Interviewer: The site is a largely helical surface on a molecular chaperone from an unclassified Anaerocolumna, possibly a single domain of it. Aromatic and aliphatic side chains lie among charged ones, so a binder must cover greasy patches while satisfying their polar neighbours. Ours is a nanobody, numbered sequentially along its chain.

The target sequence: MEEKTLREQQMEALEELDNYLNRLLPAVKSIINELRGEKRADTDELFQAITNGINWTIEVLNRTMEIINESGDAIDKENINIAINKLSISIKEHDDLDKAMVLEKYILPFLSTLKSRIQIVTNIAI

The starting binder: QVQLQESGGGLVQPGGSLRLSCAASGTSLKWSNLGWYRQAPGKERELVASIFPASSTSYAESVEGRFTISRDNVKNTLYLQMNSLKPEDTAMYYCRDEFDRSWGQGTQVTVSS

Designer: Every structure and binding effect discussed here is computed, not measured. Each trial makes one mutation in the incumbent, the best design so far.

Interviewer: The binder's Phe52, in CDR2, lies against target Tyr20, Asn52, Gly53 and Trp56. Is leucine in place of Phe52 likely to strengthen binding?

Designer: Yes, likely, and this becomes the incumbent. Leucine touches only target Trp56, but binder Asn33 gains hydrogen bonds to target Tyr20 and the Ala49 backbone, and binder Arg96 pairs with target Asp42. Binder Ser56 loses a hydrogen bond. The smaller side chain may let its neighbours settle closer.

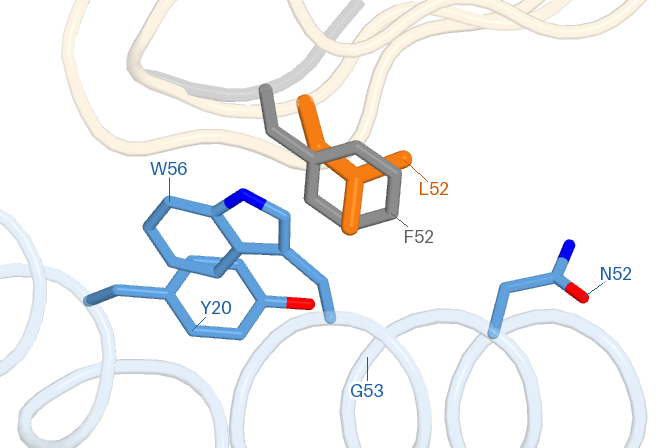
Leucine in place of Phe52, with the old side chain gray, the new one orange, and target Tyr20, Asn52, Gly53 and Trp56 blue. Only one of the repeated predictions is pictured each time, with dashes for its possible hydrogen bonds; the text counts only contacts that most of the models share.

Interviewer: Next door, binder Pro53 rests on target Tyr20 and Trp56. Say whether tryptophan in place of Pro53 raises predicted binding.

Designer: It doesn't; it lowers it sharply. Tryptophan keeps those partners and adds target Glu16, but binder Asn33 and Leu52 lose contacts. Its bulk probably pushes them away from the surface.

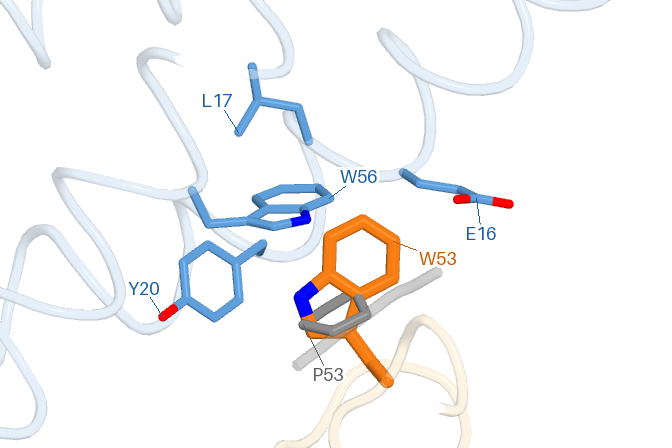
Tryptophan in place of Pro53, with target Glu16, Leu17, Tyr20 and Trp56.

Interviewer: In CDR3, binder Phe99 nestles among target Tyr20, Arg23, Leu24, Ala27, Leu46, Ala49 and Ile50. Could you help me understand how valine in place of Phe99 affects recognition?

Designer: Predicted recognition suffers badly, and the binder can no longer be placed reliably. Valine is hydrophobic, but presumably too short to fill that pocket.

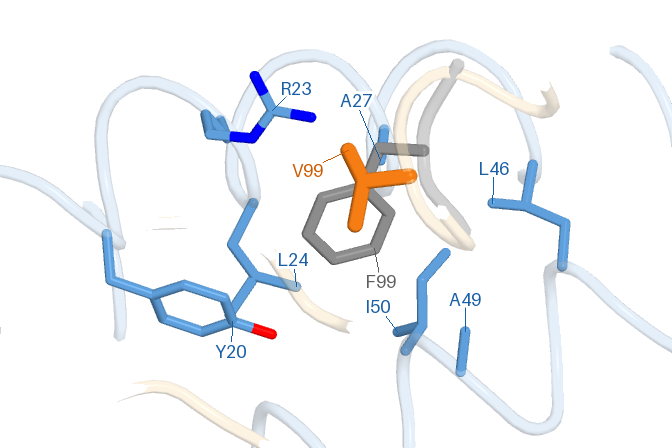
Valine in place of Phe99, with target Tyr20, Arg23, Leu24, Ala27, Leu46, Ala49 and Ile50.

Interviewer: Binder Ser32, in CDR1, hydrogen-bonds to target Arg23. Does isoleucine in place of Ser32 strengthen binding?

Designer: No, predicted binding gets weaker. Isoleucine leans against the arginine but cannot hydrogen-bond through its side chain. New contacts elsewhere apparently fail to repay that loss.

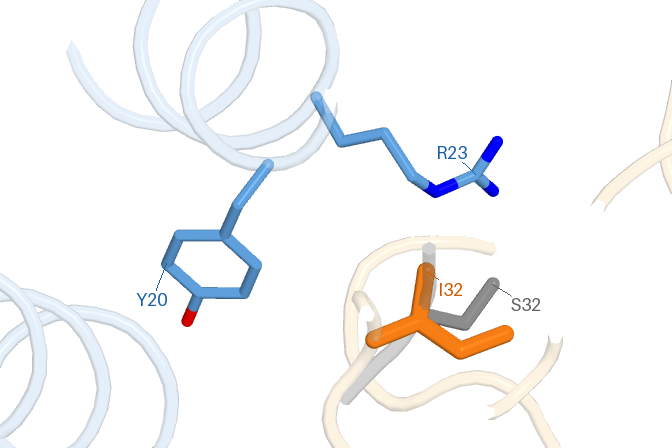
Isoleucine in place of Ser32, with target Tyr20 and Arg23.

Interviewer: Binder Glu98, in CDR3, touches target Ala49. Is valine in place of Glu98 likely to strengthen binding?

Designer: No, probably neutral, so the incumbent stays. Valine meets target Glu45 and Leu46 as well, and binder Trp31 gains contacts, but binder Ser32, Asn33 and Leu52 each lose one. The changes may cancel.

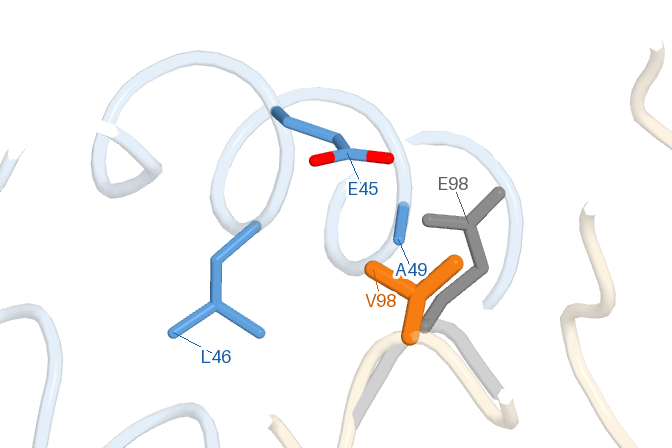
Valine in place of Glu98, with target Glu45, Leu46 and Ala49.

Interviewer: Binder Leu52 sits against target Trp56. Say whether methionine in place of Leu52 raises predicted binding.

Designer: It doesn't; it lowers it. Methionine also reaches target Asn52, but binder Phe99 loses target Leu46, and binder Arg96 switches from target Asp42 to Glu45. Compact, branched leucine may fit better than either a flexible chain or a ring.

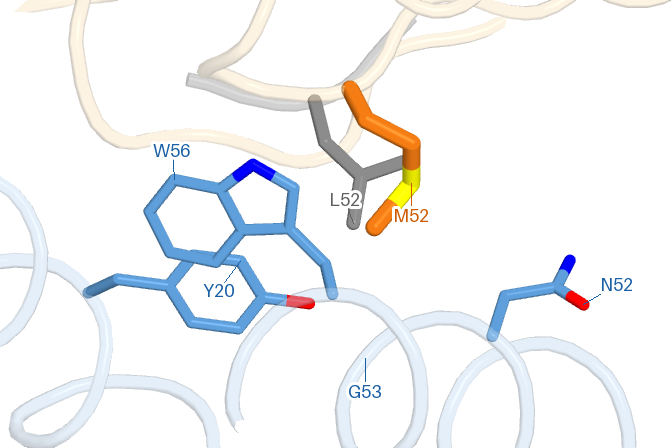
Methionine in place of Leu52, with target Tyr20, Asn52, Gly53 and Trp56.

Interviewer: Binder Arg96, in CDR3, forms a salt bridge with target Asp42. How does lysine in place of Arg96 affect recognition?

Designer: Predicted recognition looks essentially the same. Lysine pairs with target Glu45 instead, while binder Phe99 slips off target Leu46. Either positive side chain seems able to find an acidic partner here.

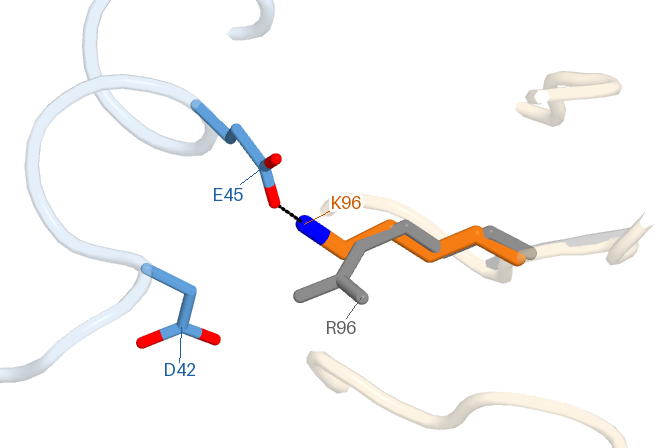
Lysine in place of Arg96, with target Asp42 and Glu45.

Interviewer: Back to binder Pro53, against target Tyr20 and Trp56. Does aspartate in place of Pro53 strengthen binding?

Designer: No, predicted binding stays about the same. Aspartate trades the nonpolar contacts for a hydrogen bond to target Trp56, and binder Asn33 gains contact with target Ala49. Alongside the tryptophan result, this suggests that small size matters more than the proline ring.

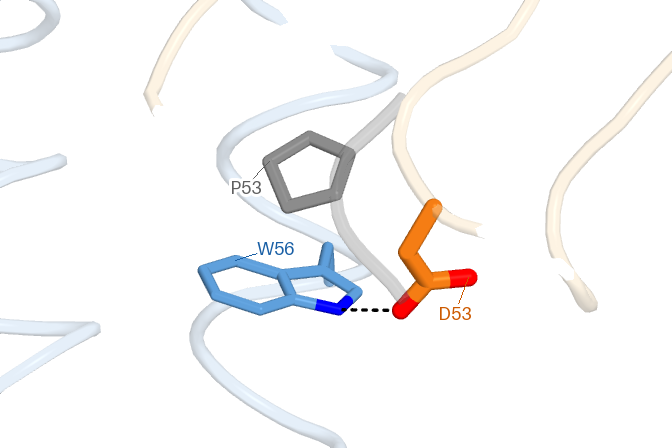
Aspartate in place of Pro53, with target Trp56 and the old binder laid onto the new pose.

Interviewer: Binder Ser56, in CDR2, now only grazes target Trp56. Is tyrosine in place of Ser56 likely to strengthen binding?

Designer: Yes, likely, and it joins Leu52 in the incumbent. Tyrosine lies against target Trp56 and Glu59 and hydrogen-bonds to the glutamate. A ring tipped with a hydroxyl plausibly suits this pairing of aromatic and acid, covering surface that serine leaves open.

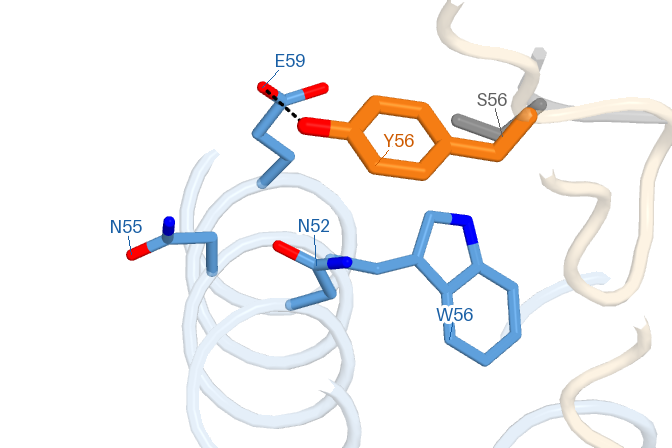
Tyrosine in place of Ser56, with target Asn52, Asn55, Trp56 and Glu59.

Interviewer: Binder Phe99 still contacts target Tyr20, Arg23, Leu24, Ala27, Leu46 and Ala49. Say whether threonine in place of Phe99 raises predicted binding.

Designer: It doesn't; it lowers it greatly, leaving no trustworthy pose. Threonine is about as small as valine and more polar. Both results suggest that this pocket needs a large hydrophobic occupant.

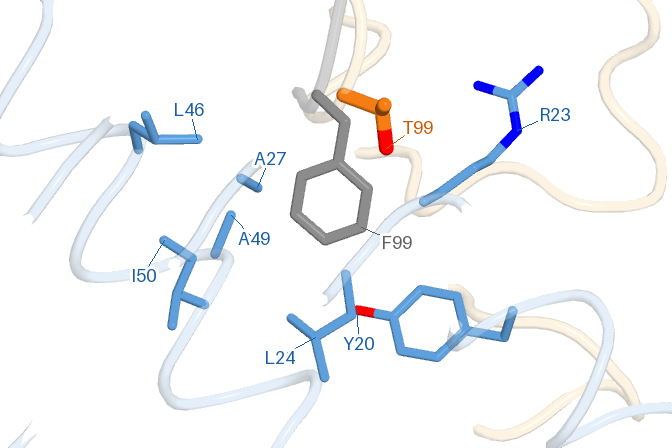
Threonine in place of Phe99, with target Tyr20, Arg23, Leu24, Ala27, Leu46, Ala49 and Ile50.

Interviewer: Binder Asn33, in CDR1, rests against target Tyr20 and hydrogen-bonds to it and to the Ala49 backbone. What does tyrosine in place of Asn33 do to recognition?

Designer: Predicted recognition suffers heavily. The new ring touches target Ala49 and Asn52 and hydrogen-bonds to the latter, but both original bonds disappear. It is probably too large for the space beside target Tyr20.

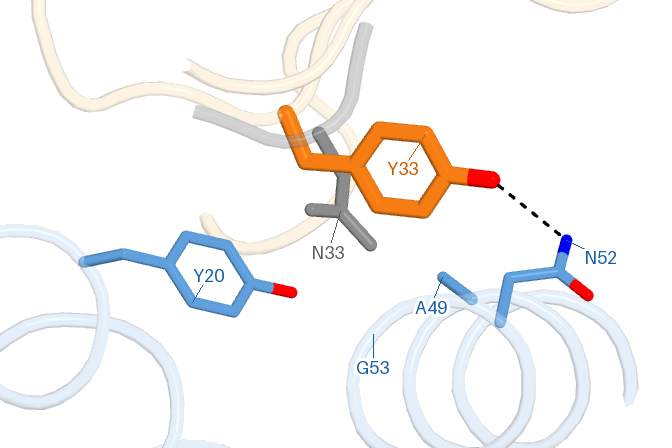
Tyrosine in place of Asn33, with target Tyr20, Ala49, Asn52 and Gly53.

Interviewer: Binder Trp31, also in CDR1, covers target Glu16 and Asn19. Does phenylalanine in place of Trp31 strengthen binding?

Designer: No, predicted binding hardly changes. Phenylalanine covers the same residues, so a smaller ring seems sufficient. Elsewhere, binder Leu52 picks up target Asn52, and binder Asp100 loses a salt bridge to target Arg23.

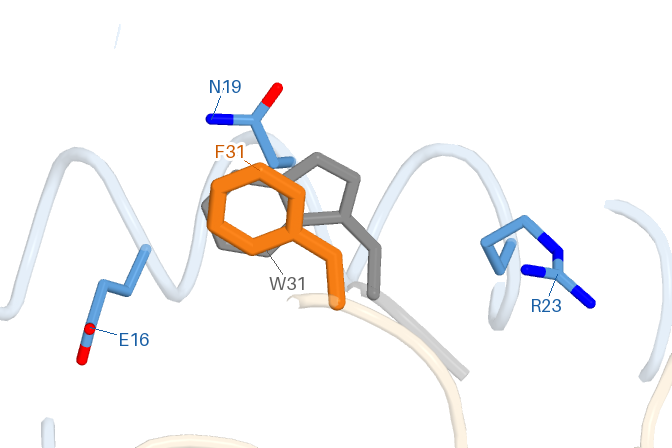
Phenylalanine in place of Trp31, with target Glu16, Asn19 and Arg23.

Interviewer: The incumbent retains Asn33, bonded to target Tyr20 and Ala49. Is glycine in place of Asn33 likely to strengthen binding?

Designer: No, probably neutral. Glycine just brushes target Tyr20, and the Asp100 bridge goes again. However, binder framework residues Arg45 and Leu47 reach target Glu45 and Gln48 respectively, which may compensate. Asparagine's bonds look dispensable.

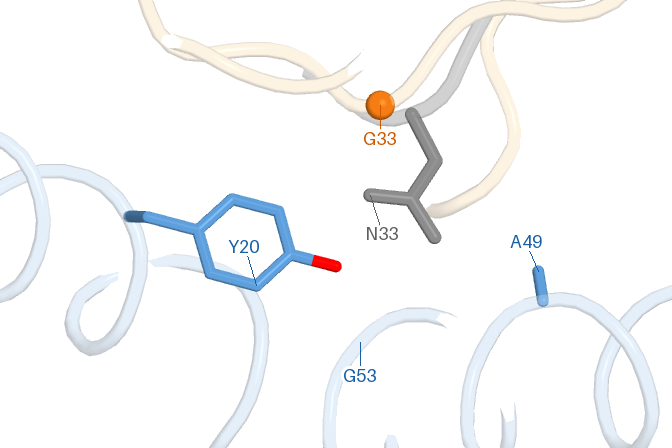
Glycine in place of Asn33, with target Tyr20, Ala49 and Gly53.

Interviewer: Starting from that same asparagine and its contacts, say whether threonine in place of Asn33 raises predicted binding.

Designer: It doesn't; predicted binding is flat. Threonine keeps a hydrogen bond to target Tyr20 but none to Ala49. Binder Thr27 gains a bond to target Arg23 as binder Asp100 loses its bridge, perhaps an even exchange.

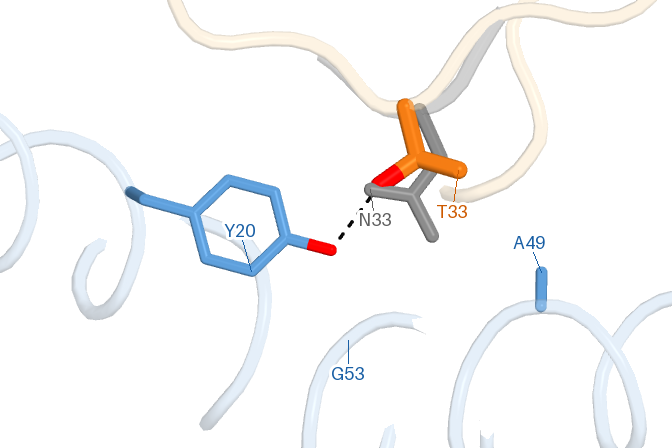
Threonine in place of Asn33, with target Tyr20, Ala49 and Gly53.

Interviewer: Binder Arg101, in CDR3, bridges to target Glu34 and Asp42 and touches Leu46 and the like-charged Arg40. Help me understand the effect of asparagine in place of Arg101 on recognition.

Designer: Recognition is predicted to suffer severely. Asparagine makes only a hydrogen bond to target Arg40, and the Asp100 bridge is lost too. Arginine's reach and attraction to the acids probably far outweigh the nearby repulsion.

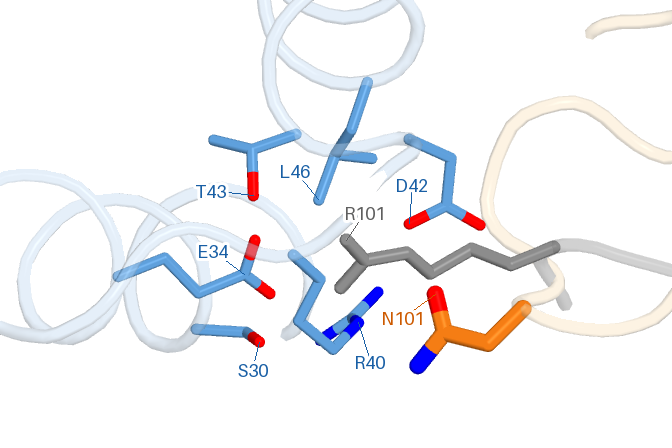
Asparagine in place of Arg101, with target Ser30, Glu34, Arg40, Asp42, Thr43 and Leu46.

Interviewer: Consider binder Asn33 again, with its bonds to target Tyr20 and the Ala49 backbone. Does serine in place of Asn33 strengthen binding?

Designer: Yes, it strengthens predicted binding, and the incumbent now carries Ser33, Leu52 and Tyr56. Serine keeps the bond to target Tyr20 and drops the other, while binder Asp97 and Asp100 both lose bridges to target Arg23. The contacts alone don't explain the gain. Perhaps serine offers the hydroxyl that glycine lacks without the crowding from threonine's methyl.

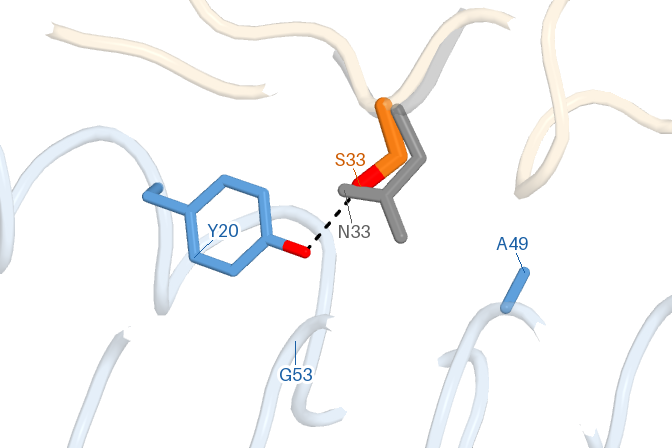
Serine in place of Asn33, with target Tyr20, Ala49 and Gly53.

Interviewer: Binder Ser28, in CDR1, hydrogen-bonds through its backbone to target Arg23. Is isoleucine in place of Ser28 likely to strengthen binding?

Designer: No, probably neutral. Isoleucine only skims the arginine, and binder Ser32 loses its bond there as well. Why those losses cost so little is unclear.

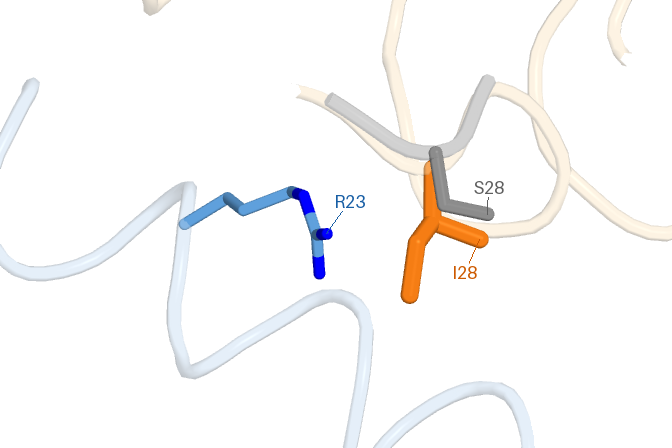
Isoleucine in place of Ser28, with target Arg23.

Interviewer: Binder Lys30, in the same loop, has no lasting contact with the target. Say whether arginine in place of Lys30 raises predicted binding.

Designer: It doesn't; the prediction is flat. Arginine finds no consistent partner either, and it preserves the charge, so the target presumably sees little difference.

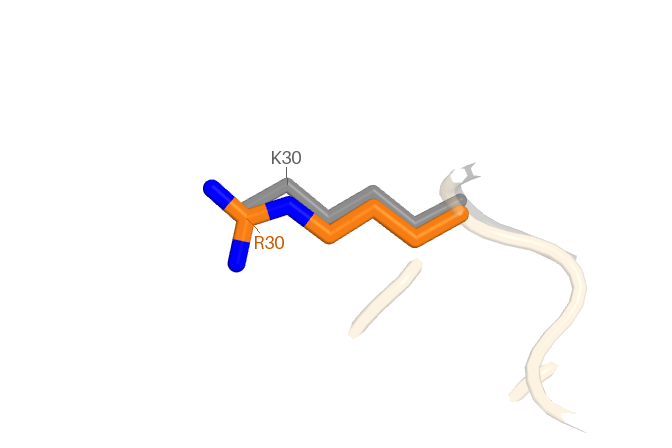
Arginine in place of Lys30, with no target residue close enough to be drawn.

Interviewer: Binder Glu98 still touches target Ala49. How does leucine in place of Glu98 affect recognition?

Designer: Predicted recognition suffers, so glutamate stays. Leucine keeps that contact, and binder Arg96 and Asp97 gain salt bridges to target Glu45 and Arg23 respectively. The contacts don't account for the decline. Since valine is tolerated, leucine's shape is a likelier cause than the lost charge.

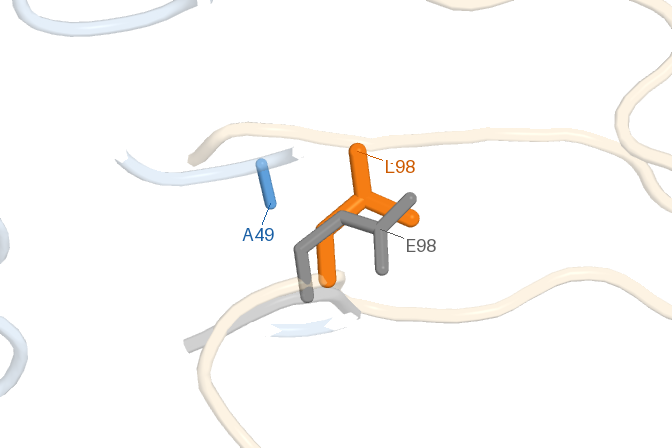
Leucine in place of Glu98, with target Ala49.

Interviewer: Which design comes out best overall?

Designer: The one with leucine in place of Phe52, tyrosine in place of Ser56 and serine in place of Asn33. Its predicted binding is far better than the starting binder's, and its interface is modelled with confidence.

Its sequence: QVQLQESGGGLVQPGGSLRLSCAASGTSLKWSSLGWYRQAPGKERELVASILPASYTSYAESVEGRFTISRDNVKNTLYLQMNSLKPEDTAMYYCRDEFDRSWGQGTQVTVSS

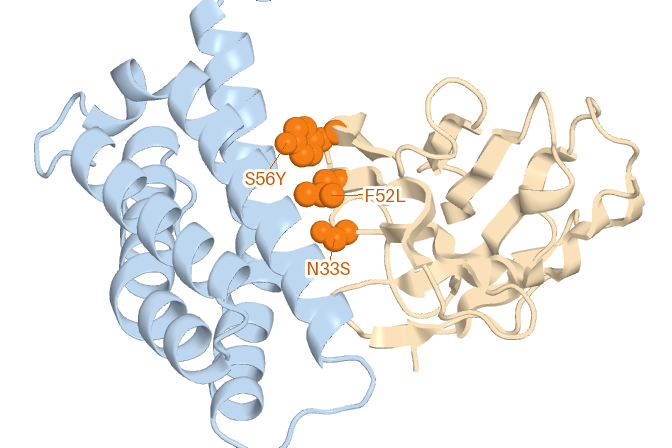
The final complex, with the target pale blue, the binder pale orange and the side chains that differ from the start as orange spheres.

Interviewer: So what does this target want from a binder?

Designer: The predictions favor a large hydrophobic anchor, binder Phe99, in the pocket around target Leu24, Ala27 and Ile50, and a long positive side chain, binder Arg101, reaching target Glu34 and Asp42. Around target Tyr20 and Trp56, they favor a close fit from small residues: serine at binder position 33, leucine at 52, and proline or aspartate at 53. Binder Tyr56 extends the interface toward target Glu59, and binder Ser32 gives target Arg23 a polar partner. Either tested aromatic serves at binder position 31, and either positive residue at 96.

They disfavor shrinking Phe99 or Arg101, putting bulky rings at binder positions 33 or 53, and using isoleucine at 32, methionine at 52 or leucine at 98. Extra contacts are a poor guide on their own, since several mutations add them and still weaken predicted binding.